A site that mixes exposed hydrocarbon with polar groups poses a double problem: a binder has to cover the greasy side chains without stranding their neighbours, which lose hydrogen bonds to water when buried. The site here was a largely helical surface of a cyclic nucleotide-binding domain-containing protein from the Chryseobacterium group.

Target sequence: MLEQFAHFSDVEIQFFNKNICKKYVDKSEILSKEGEVSKSIFFIVKGSFYQSYHNAREEEIITDLHLENEWAFNLESLVSQKPAKATLKAFERSEVMELTLDSLHTLINISNKFLQFNKLLISNPKLRFYDENMNPAEQYNYILKTRPQLIQTFPLSMIASYLKMRPETLSRIRANVSF

Starting minibinder, 74 residues: GKSKPEEMFEELEKLIKEGKKENSVLKPFFFLSLFKKEYPLSLKDEELGKEFKKYYEKAKKEYDEFLEEYLKRN

In silico complex, binder last:
Amino acid sequence: MLEQFAHFSDVEIQFFNKNICKKYVDKSEILSKEGEVSKSIFFIVKGSFYQSYHNAREEEIITDLHLENEWAFNLESLVSQKPAKATLKAFERSEVMELTLDSLHTLINISNKFLQFNKLLISNPKLRFYDENMNPAEQYNYILKTRPQLIQTFPLSMIASYLKMRPETLSRIRANVSF
Amino acid sequence: GKSKPEEMFEELEKLIKEGKKENSVLKPFFFLSLFKKEYPLSLKDEELGKEFKKYYEKAKKEYDEFLEEYLKRN
Repeated sequence: MLEQFAHFSDVEIQFFNKNICKKYVDKSEILSKEGEVSKSIFFIVKGSFYQSYHNAREEEIITDLHLENEWAFNLESLVSQKPAKATLKAFERSEVMELTLDSLHTLINISNKFLQFNKLLISNPKLRFYDENMNPAEQYNYILKTRPQLIQTFPLSMIASYLKMRPETLSRIRANVSF
Repeated sequence: GKSKPEEMFEELEKLIKEGKKENSVLKPFFFLSLFKKEYPLSLKDEELGKEFKKYYEKAKKEYDEFLEEYLKRN
């Protein structure tokens, strides 16, 4: 985990381990609620998570999907410090490591290397969808190329919601080799 | 020279320029949130506290403008 970003000393690793909190999370358990200001990021040691809100018809709309070995959090709420518009919830029984913003501040004061946590989000494939103006088929193909485990982890309906399409549309895209 | 709050403001401006080039908001955010935390407005040294407030408010305004643009693209 930490070696992805910089070469950390044994002392820095010890400080990091003192500043994270391990949690076991049951299926459907909520880590962060819509309406709350996000103050933590979570590393998924085992399991999977998603973010969602309910629209006016009480339908669940998926805003993000998170795999094992990824960081999960509400980016917009964290960086703006405004209430989250989506709830972060476990898709299955999971284990996470929580790093609070307060803990991150403590770590940065000990070593500026901890500022490199910004790199956790540069590789988030969802951010690329908007930068490259991908259409639905291009978004699906991008997921197949870069995050194939997402297709294996989440049901078609959740992936379709995440890609902002109907399940029938996604099913047709998956069946066609020429998109 | 420059006071600590002024130095922190200048560092934030540098990090925002880097963030615009890299399309990344996190490093400026982490630094701004640390800036807010280190020198609260209620410090016993009223003159340093006033200067810290002044530069923090300038930094937050610039960060909020960057954040608004960033969120529109992403």

Every structure was computed, and every effect came from comparing modelled interfaces rather than from measurement. Each variant was built on the best design so far, called the reference, and its mutations were carried forward only if it ranked higher. Residues belong to the binder unless assigned to the target.

The first variant put glutamine in place of Leu26 and alanine in place of Tyr63. Leu26, in helix 2, had rested against target Leu75, Asn118 and Leu121, while Tyr63, in helix 3, had hydrogen-bonded to the backbone of target Val79. With these mutations introduced, the predicted verdict was severe impairment. The binder could not be placed reliably, and either lost interaction might have been responsible.

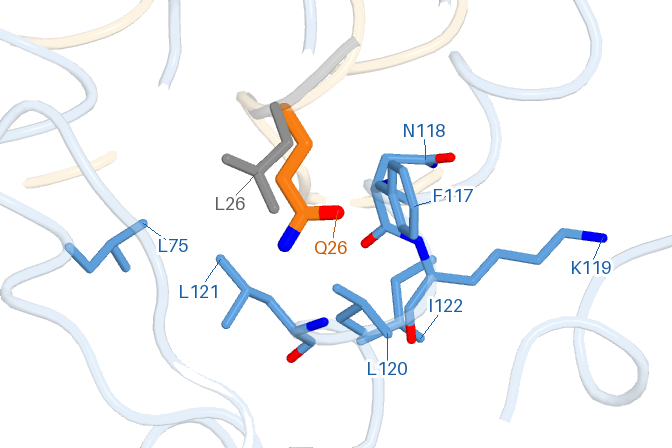
Glutamine in place of Leu26, overlaid on the reference pose near target Leu75, Asn118 and Leu121, with the old side chain gray, the new one orange and target residues blue. The close-ups each come from a single predicted structure, whose polar contacts are dashed; a bond that most other predictions lack is treated as absent in the text.

Next came tryptophan in place of Phe29 and alanine in place of Leu67. From helix 2, Phe29 had covered target Leu78, Val79, Gln81 and Leu101; from helix 3, Leu67 had met target Val79 and Ser80. This sequence was predicted to bind far more loosely. No dependable arrangement emerged. Tryptophan may have been too bulky, or alanine too short.

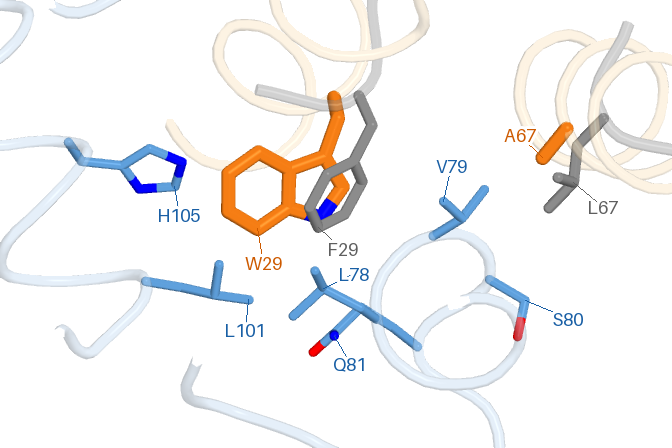
Tryptophan in place of Phe29 and alanine in place of Leu67, with target Leu78, Val79, Ser80, Gln81 and Leu101.

Threonine in place of Leu34, which had leaned from helix 2 onto target His105, was paired with histidine in place of Leu67, beside target Val79 and Ser80. Once these were made, the binder was expected to hold the target much more loosely. Its position became uncertain. Both mutations made a contact residue more polar, possibly raising the cost of burying it.

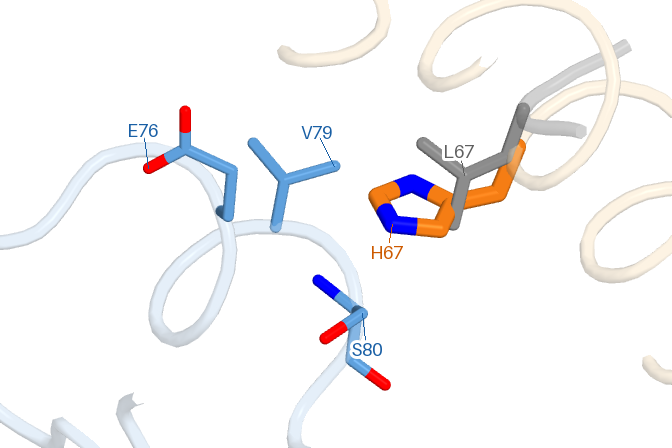
Histidine in place of Leu67, with target Glu76, Val79 and Ser80.

The same contacts were altered by phenylalanine in place of Leu34 and arginine in place of Leu67. This variant was a far worse predicted binder than the reference. No trustworthy complex was obtained, though a charge beside the target's nonpolar Val79 was a plausible liability.

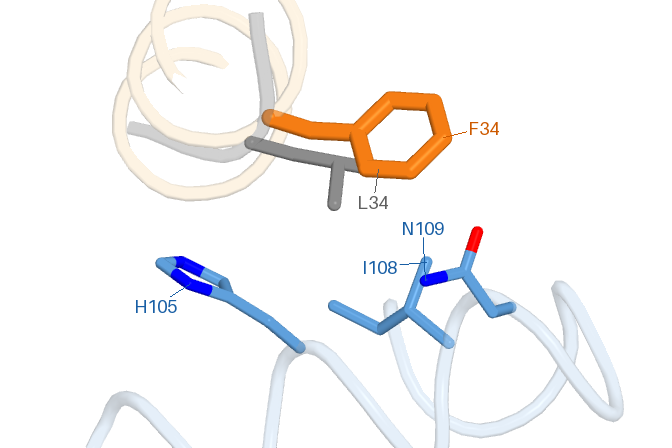
Phenylalanine in place of Leu34, with target His105, Ile108 and Asn109.

Valine in place of Leu71 shortened a helix 3 side chain that had lain against target Glu76. The computed verdict was strongly detrimental, and the binding geometry was unresolved. Valine has less reach than leucine and, branching close to the backbone, suits helices less well; either property could have mattered.

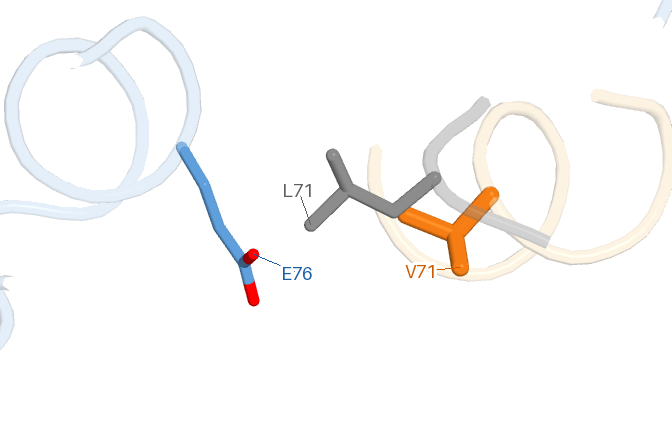
Valine in place of Leu71, overlaid on the reference pose beside target Glu76.

Helix 2 then received alanine in place of Lys27 and glutamine in place of Glu38. Lys27 had pressed against target Leu115 and Asn118, whereas Glu38 had only grazed target Asn109. With this pair introduced, the prediction was a large improvement, and the variant became the reference. Both new residues made only marginal contact, but nearby Phe31 now settled on target Leu115. Removing the long, charged lysine may have let these nonpolar surfaces meet, although the mutations were not tested separately.

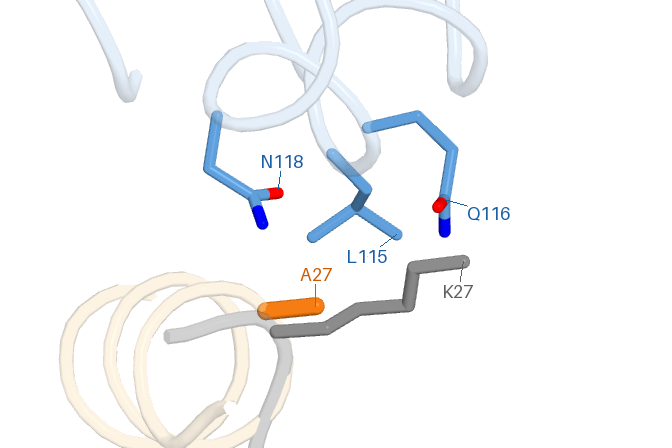
Alanine in place of Lys27, with target Leu115, Gln116 and Asn118.

Glutamine went in place of both Phe29, on the target patch around Leu78 and Val79, and Leu34, now touching target His105 and Ile108. The resulting sequence bound much more loosely in the prediction. Gln29 hydrogen-bonded to the backbone of target Leu78 and Val79, but Gln34 found no lasting partner. The binder shifted, separating Leu26, Phe30 and Phe31 from target Leu75, Leu104 and Leu115, respectively. The new hydrogen bonds apparently could not repay the disrupted packing.

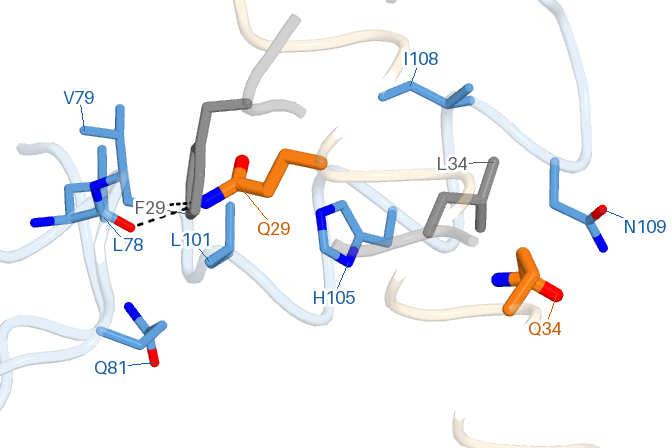
Glutamine in place of Phe29 and Leu34, with target Leu78, Val79, Leu101, His105 and Ile108.

Tryptophan in place of Lys72 changed a helix 3 residue with no persistent target contact. With it installed, the binder was predicted to bind more loosely. The tryptophan found no steady partner either, so the contacts did not explain the decline.

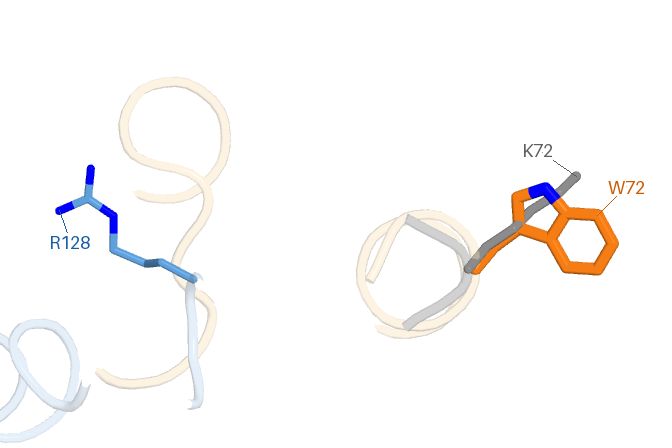
Tryptophan in place of Lys72, with target Arg128.

Histidine in place of Phe29 and methionine in place of Phe30 altered adjacent rings, the first on the target's Val79 patch, the second against target Leu101 and Leu104. The variant was modelled as a much poorer binder than the reference. It had no reliable placement. A smaller, polar ring and a flexible chain probably matched this hydrophobic surface less well.

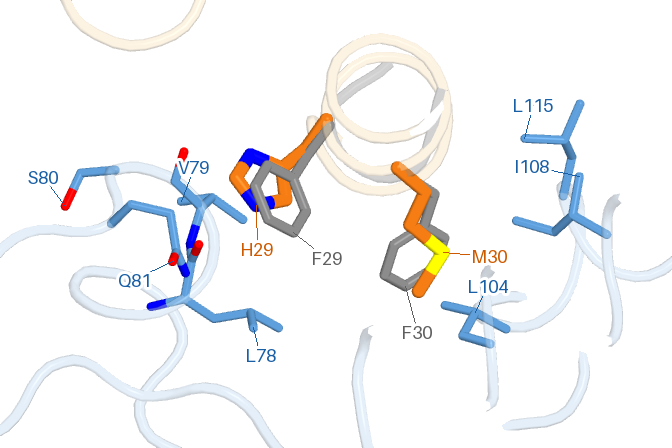
Histidine in place of Phe29 and methionine in place of Phe30, overlaid on the reference pose near target Leu78, Val79 and Leu104.

Methionine in place of Asn23, a loop residue without a regular target partner, accompanied arginine in place of Leu67, the neighbour of target Val79 and Ser80. The calculation judged this highly detrimental and left the complex uncertain. Every variant replacing Leu67 had now fared badly, suggesting that the leucine mattered, though it was never changed alone.

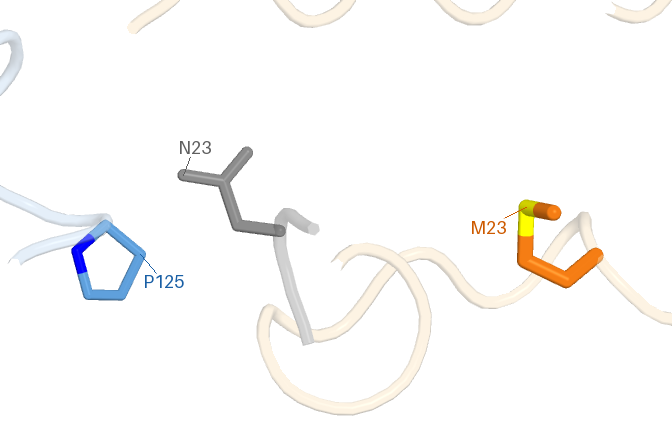
Methionine in place of Asn23, overlaid on the reference pose near target Pro125.

Aspartate in place of Glu22 shortened a helix 1 residue that had formed a salt bridge with target Lys119. On introducing it, the predicted result was a large impairment. No credible pose remained. Aspartate keeps the charge but lacks one methylene group, so it may have fallen short of the lysine.

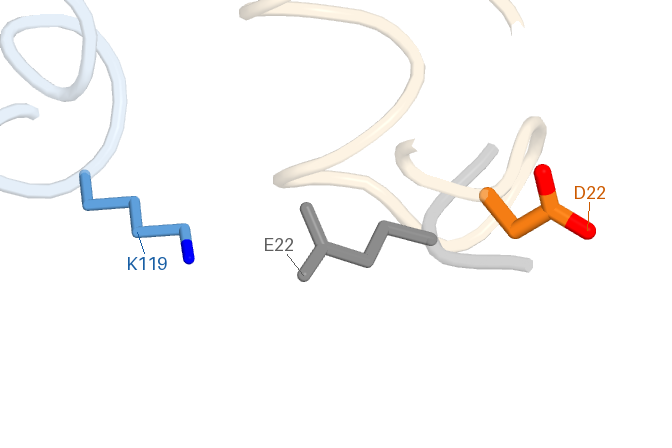
Aspartate in place of Glu22, overlaid on the reference pose beside target Lys119.

Also in helix 1, glutamine was put in place of Leu15, which had made no sustained target contact. This sequence was computed to bind far more loosely. Gln15 brushed target Leu115, and contacts appeared elsewhere, including Ser24 against target Ile122. These gains did not account for the outcome; perhaps the leucine had supported the binder's own fold.

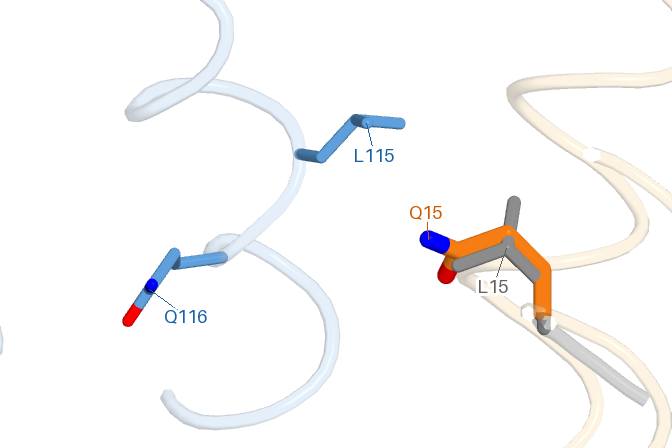
Glutamine in place of Leu15, with target Leu115 and Gln116.

Aspartate in place of Ser24, a loop residue lacking a steady partner, came with alanine in place of Phe29, which had spanned target Leu78, Val79, Gln81 and Leu101. With both in place, looser binding was predicted. Ala29 retained only target Val79, while Phe30 picked up target Leu78. Asp24 hydrogen-bonded to target Asn118 and touched target Ile122. These additions may explain why the setback was milder than in other variants lacking Phe29.

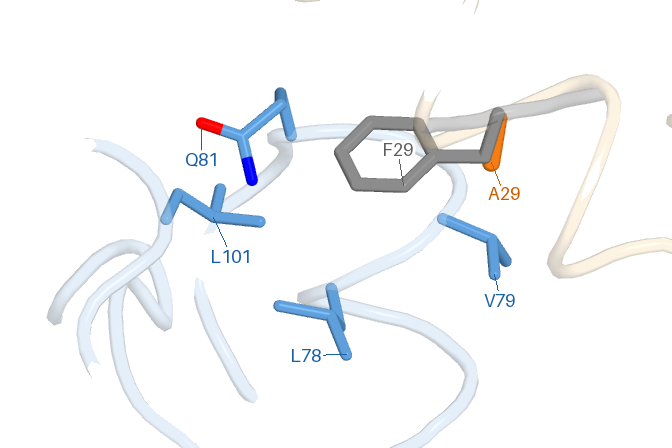
Alanine in place of Phe29, with target Leu78, Val79, Gln81 and Leu101.

Tyrosine in place of Leu34 changed the side chain lying on target His105 and Ile108. This variant was a better predicted binder than the reference and replaced it. Tyr34 kept both contacts, reached target Asn109 with packing and a hydrogen bond, and made a backbone hydrogen bond with target His105. Tyrosine probably suited this mixed surface by offering a broad ring with a polar tip.

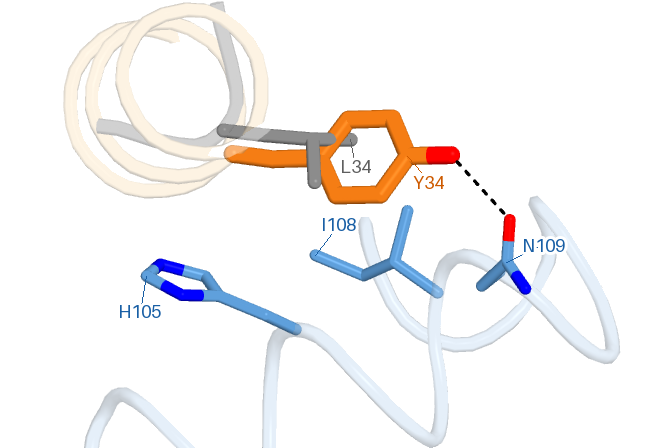
Tyrosine in place of Leu34, with target His105, Ile108 and Asn109.

Glycine in place of Ala27, which by then rested on target Asn118, was combined with glutamate in place of Pro40, a helix 2 residue with no stable target contact. The computed verdict was beneficial, and both mutations passed into the reference. Gly27 scarcely met target Asn118, and Glu40 stayed unengaged. The backbone hydrogen bond with target His105 moved from Tyr34 to Ser33, while Lys37 lost its salt bridge to target Asp102. Less bulk at position 27 or a helix relieved of proline might have helped, but the contacts gave no clear answer.

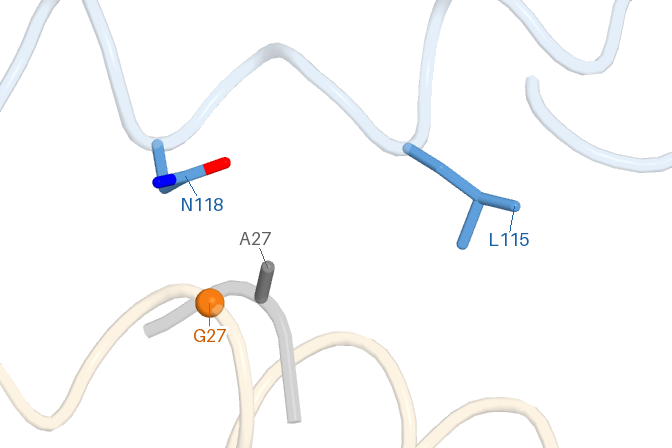
Glycine in place of Ala27, with target Leu115 and Asn118.

Phenylalanine in place of Leu26 was tried with methionine in place of Tyr70. Leu26 had nestled among target Phe73, Leu75 and Leu121, and Tyr70, in helix 3, had skimmed target Leu75. With these introduced, the forecast for binding was impairment. Phe26 added target Val79 and Asn118 to its neighbours, but Met70 disengaged and Phe29 lost target Gln81. The larger residue at position 26 may have disturbed adjacent packing even while touching more of the target.

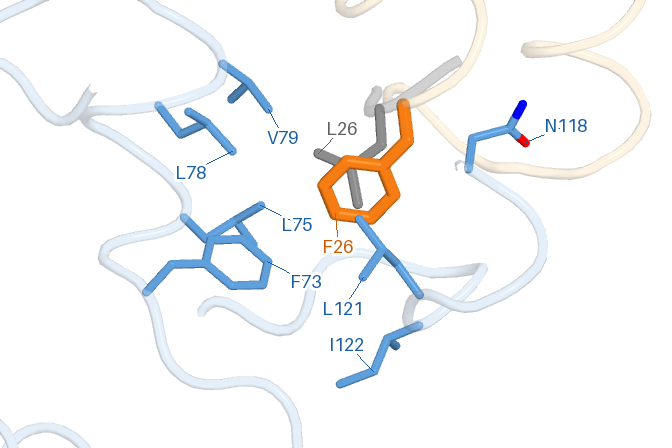
Phenylalanine in place of Leu26, with target Phe73, Leu75, Val79, Asn118 and Leu121.

Leucine in place of Phe29 and valine in place of Phe31 replaced the rings on the target's Val79 patch and its Leu115. The sequence containing them was predicted to bind far more loosely. Leu29 kept target Leu78 and Val79 but no longer reached target Gln81 or Leu101, while Val31 still met target Leu115. Phe30 lost some packing and Ser33 a hydrogen bond, although the Lys37 salt bridge returned. Hydrophobic character without sufficient size seemed inadequate.

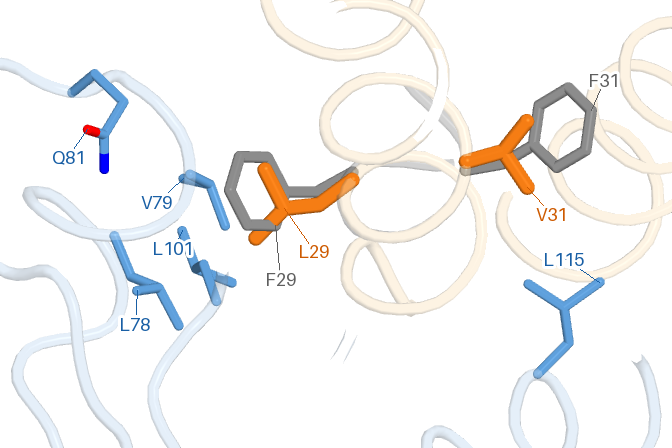
Leucine in place of Phe29 and valine in place of Phe31, with target Leu78, Val79, Gln81, Leu101 and Leu115.

Asparagine in place of Ser24, which had lightly touched target Ile122, accompanied isoleucine in place of Phe30, which had contacted target Leu101, Leu104, Asn118 and Leu121. The variant was about as good a predicted binder as the reference, which was retained. Asn24 hydrogen-bonded to target Asn118 and lay against target Ile122, whereas Ile30 kept only target Leu104 and Asn118. A gain in the loop may have offset a loss in the helix.

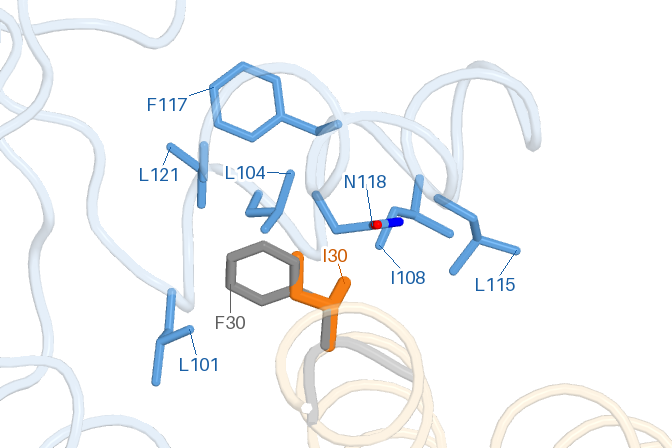
Isoleucine in place of Phe30, with target Leu101, Leu104, Asn118 and Leu121.

The best design overall carried glycine in place of Lys27, tyrosine in place of Leu34, glutamine in place of Glu38 and glutamate in place of Pro40. It ranked far above the start, with a confidently predicted interface.

Final sequence: GKSKPEEMFEELEKLIKEGKKENSVLGPFFFLSYFKKQYELSLKDEELGKEFKKYYEKAKKEYDEFLEEYLKRN

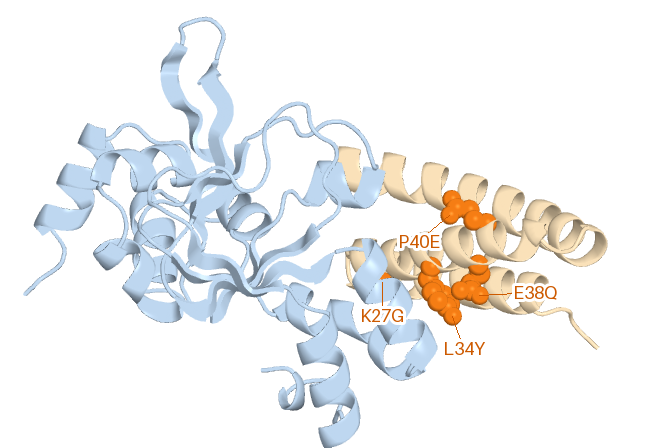
The whole final complex, with the target pale blue, the binder pale orange and side chains that differ from the start as orange spheres.

The predictions favored a hydrophobic face on helix 2: Val25 on target Val79, Leu26 against target Phe73, Leu75 and Leu121, and phenylalanines at 29, 30 and 31 covering the target from Leu78 and Val79 across Leu101 and Leu104 to Leu115. At the more polar edge, they favored tyrosine at 34, reaching target Asn109, while Ser33 and Lys37 engaged target His105. Small residues at 27 accompanied improvement, though always with another mutation. Helix 3 contributed the Tyr63 hydrogen bond and leucines at 67 and 71.

The predictions argued against shortening Glu22 or Leu71, and against glutamine at 15 or tryptophan at 72, even though those last positions lay outside the main contact surface. Less directly, the paired mutations warned against replacing Phe29 or Leu67. Overall, the modelled target preferred well-fitted nonpolar side chains at the centre, with hydrogen bonds added around them where no packing had to be given up.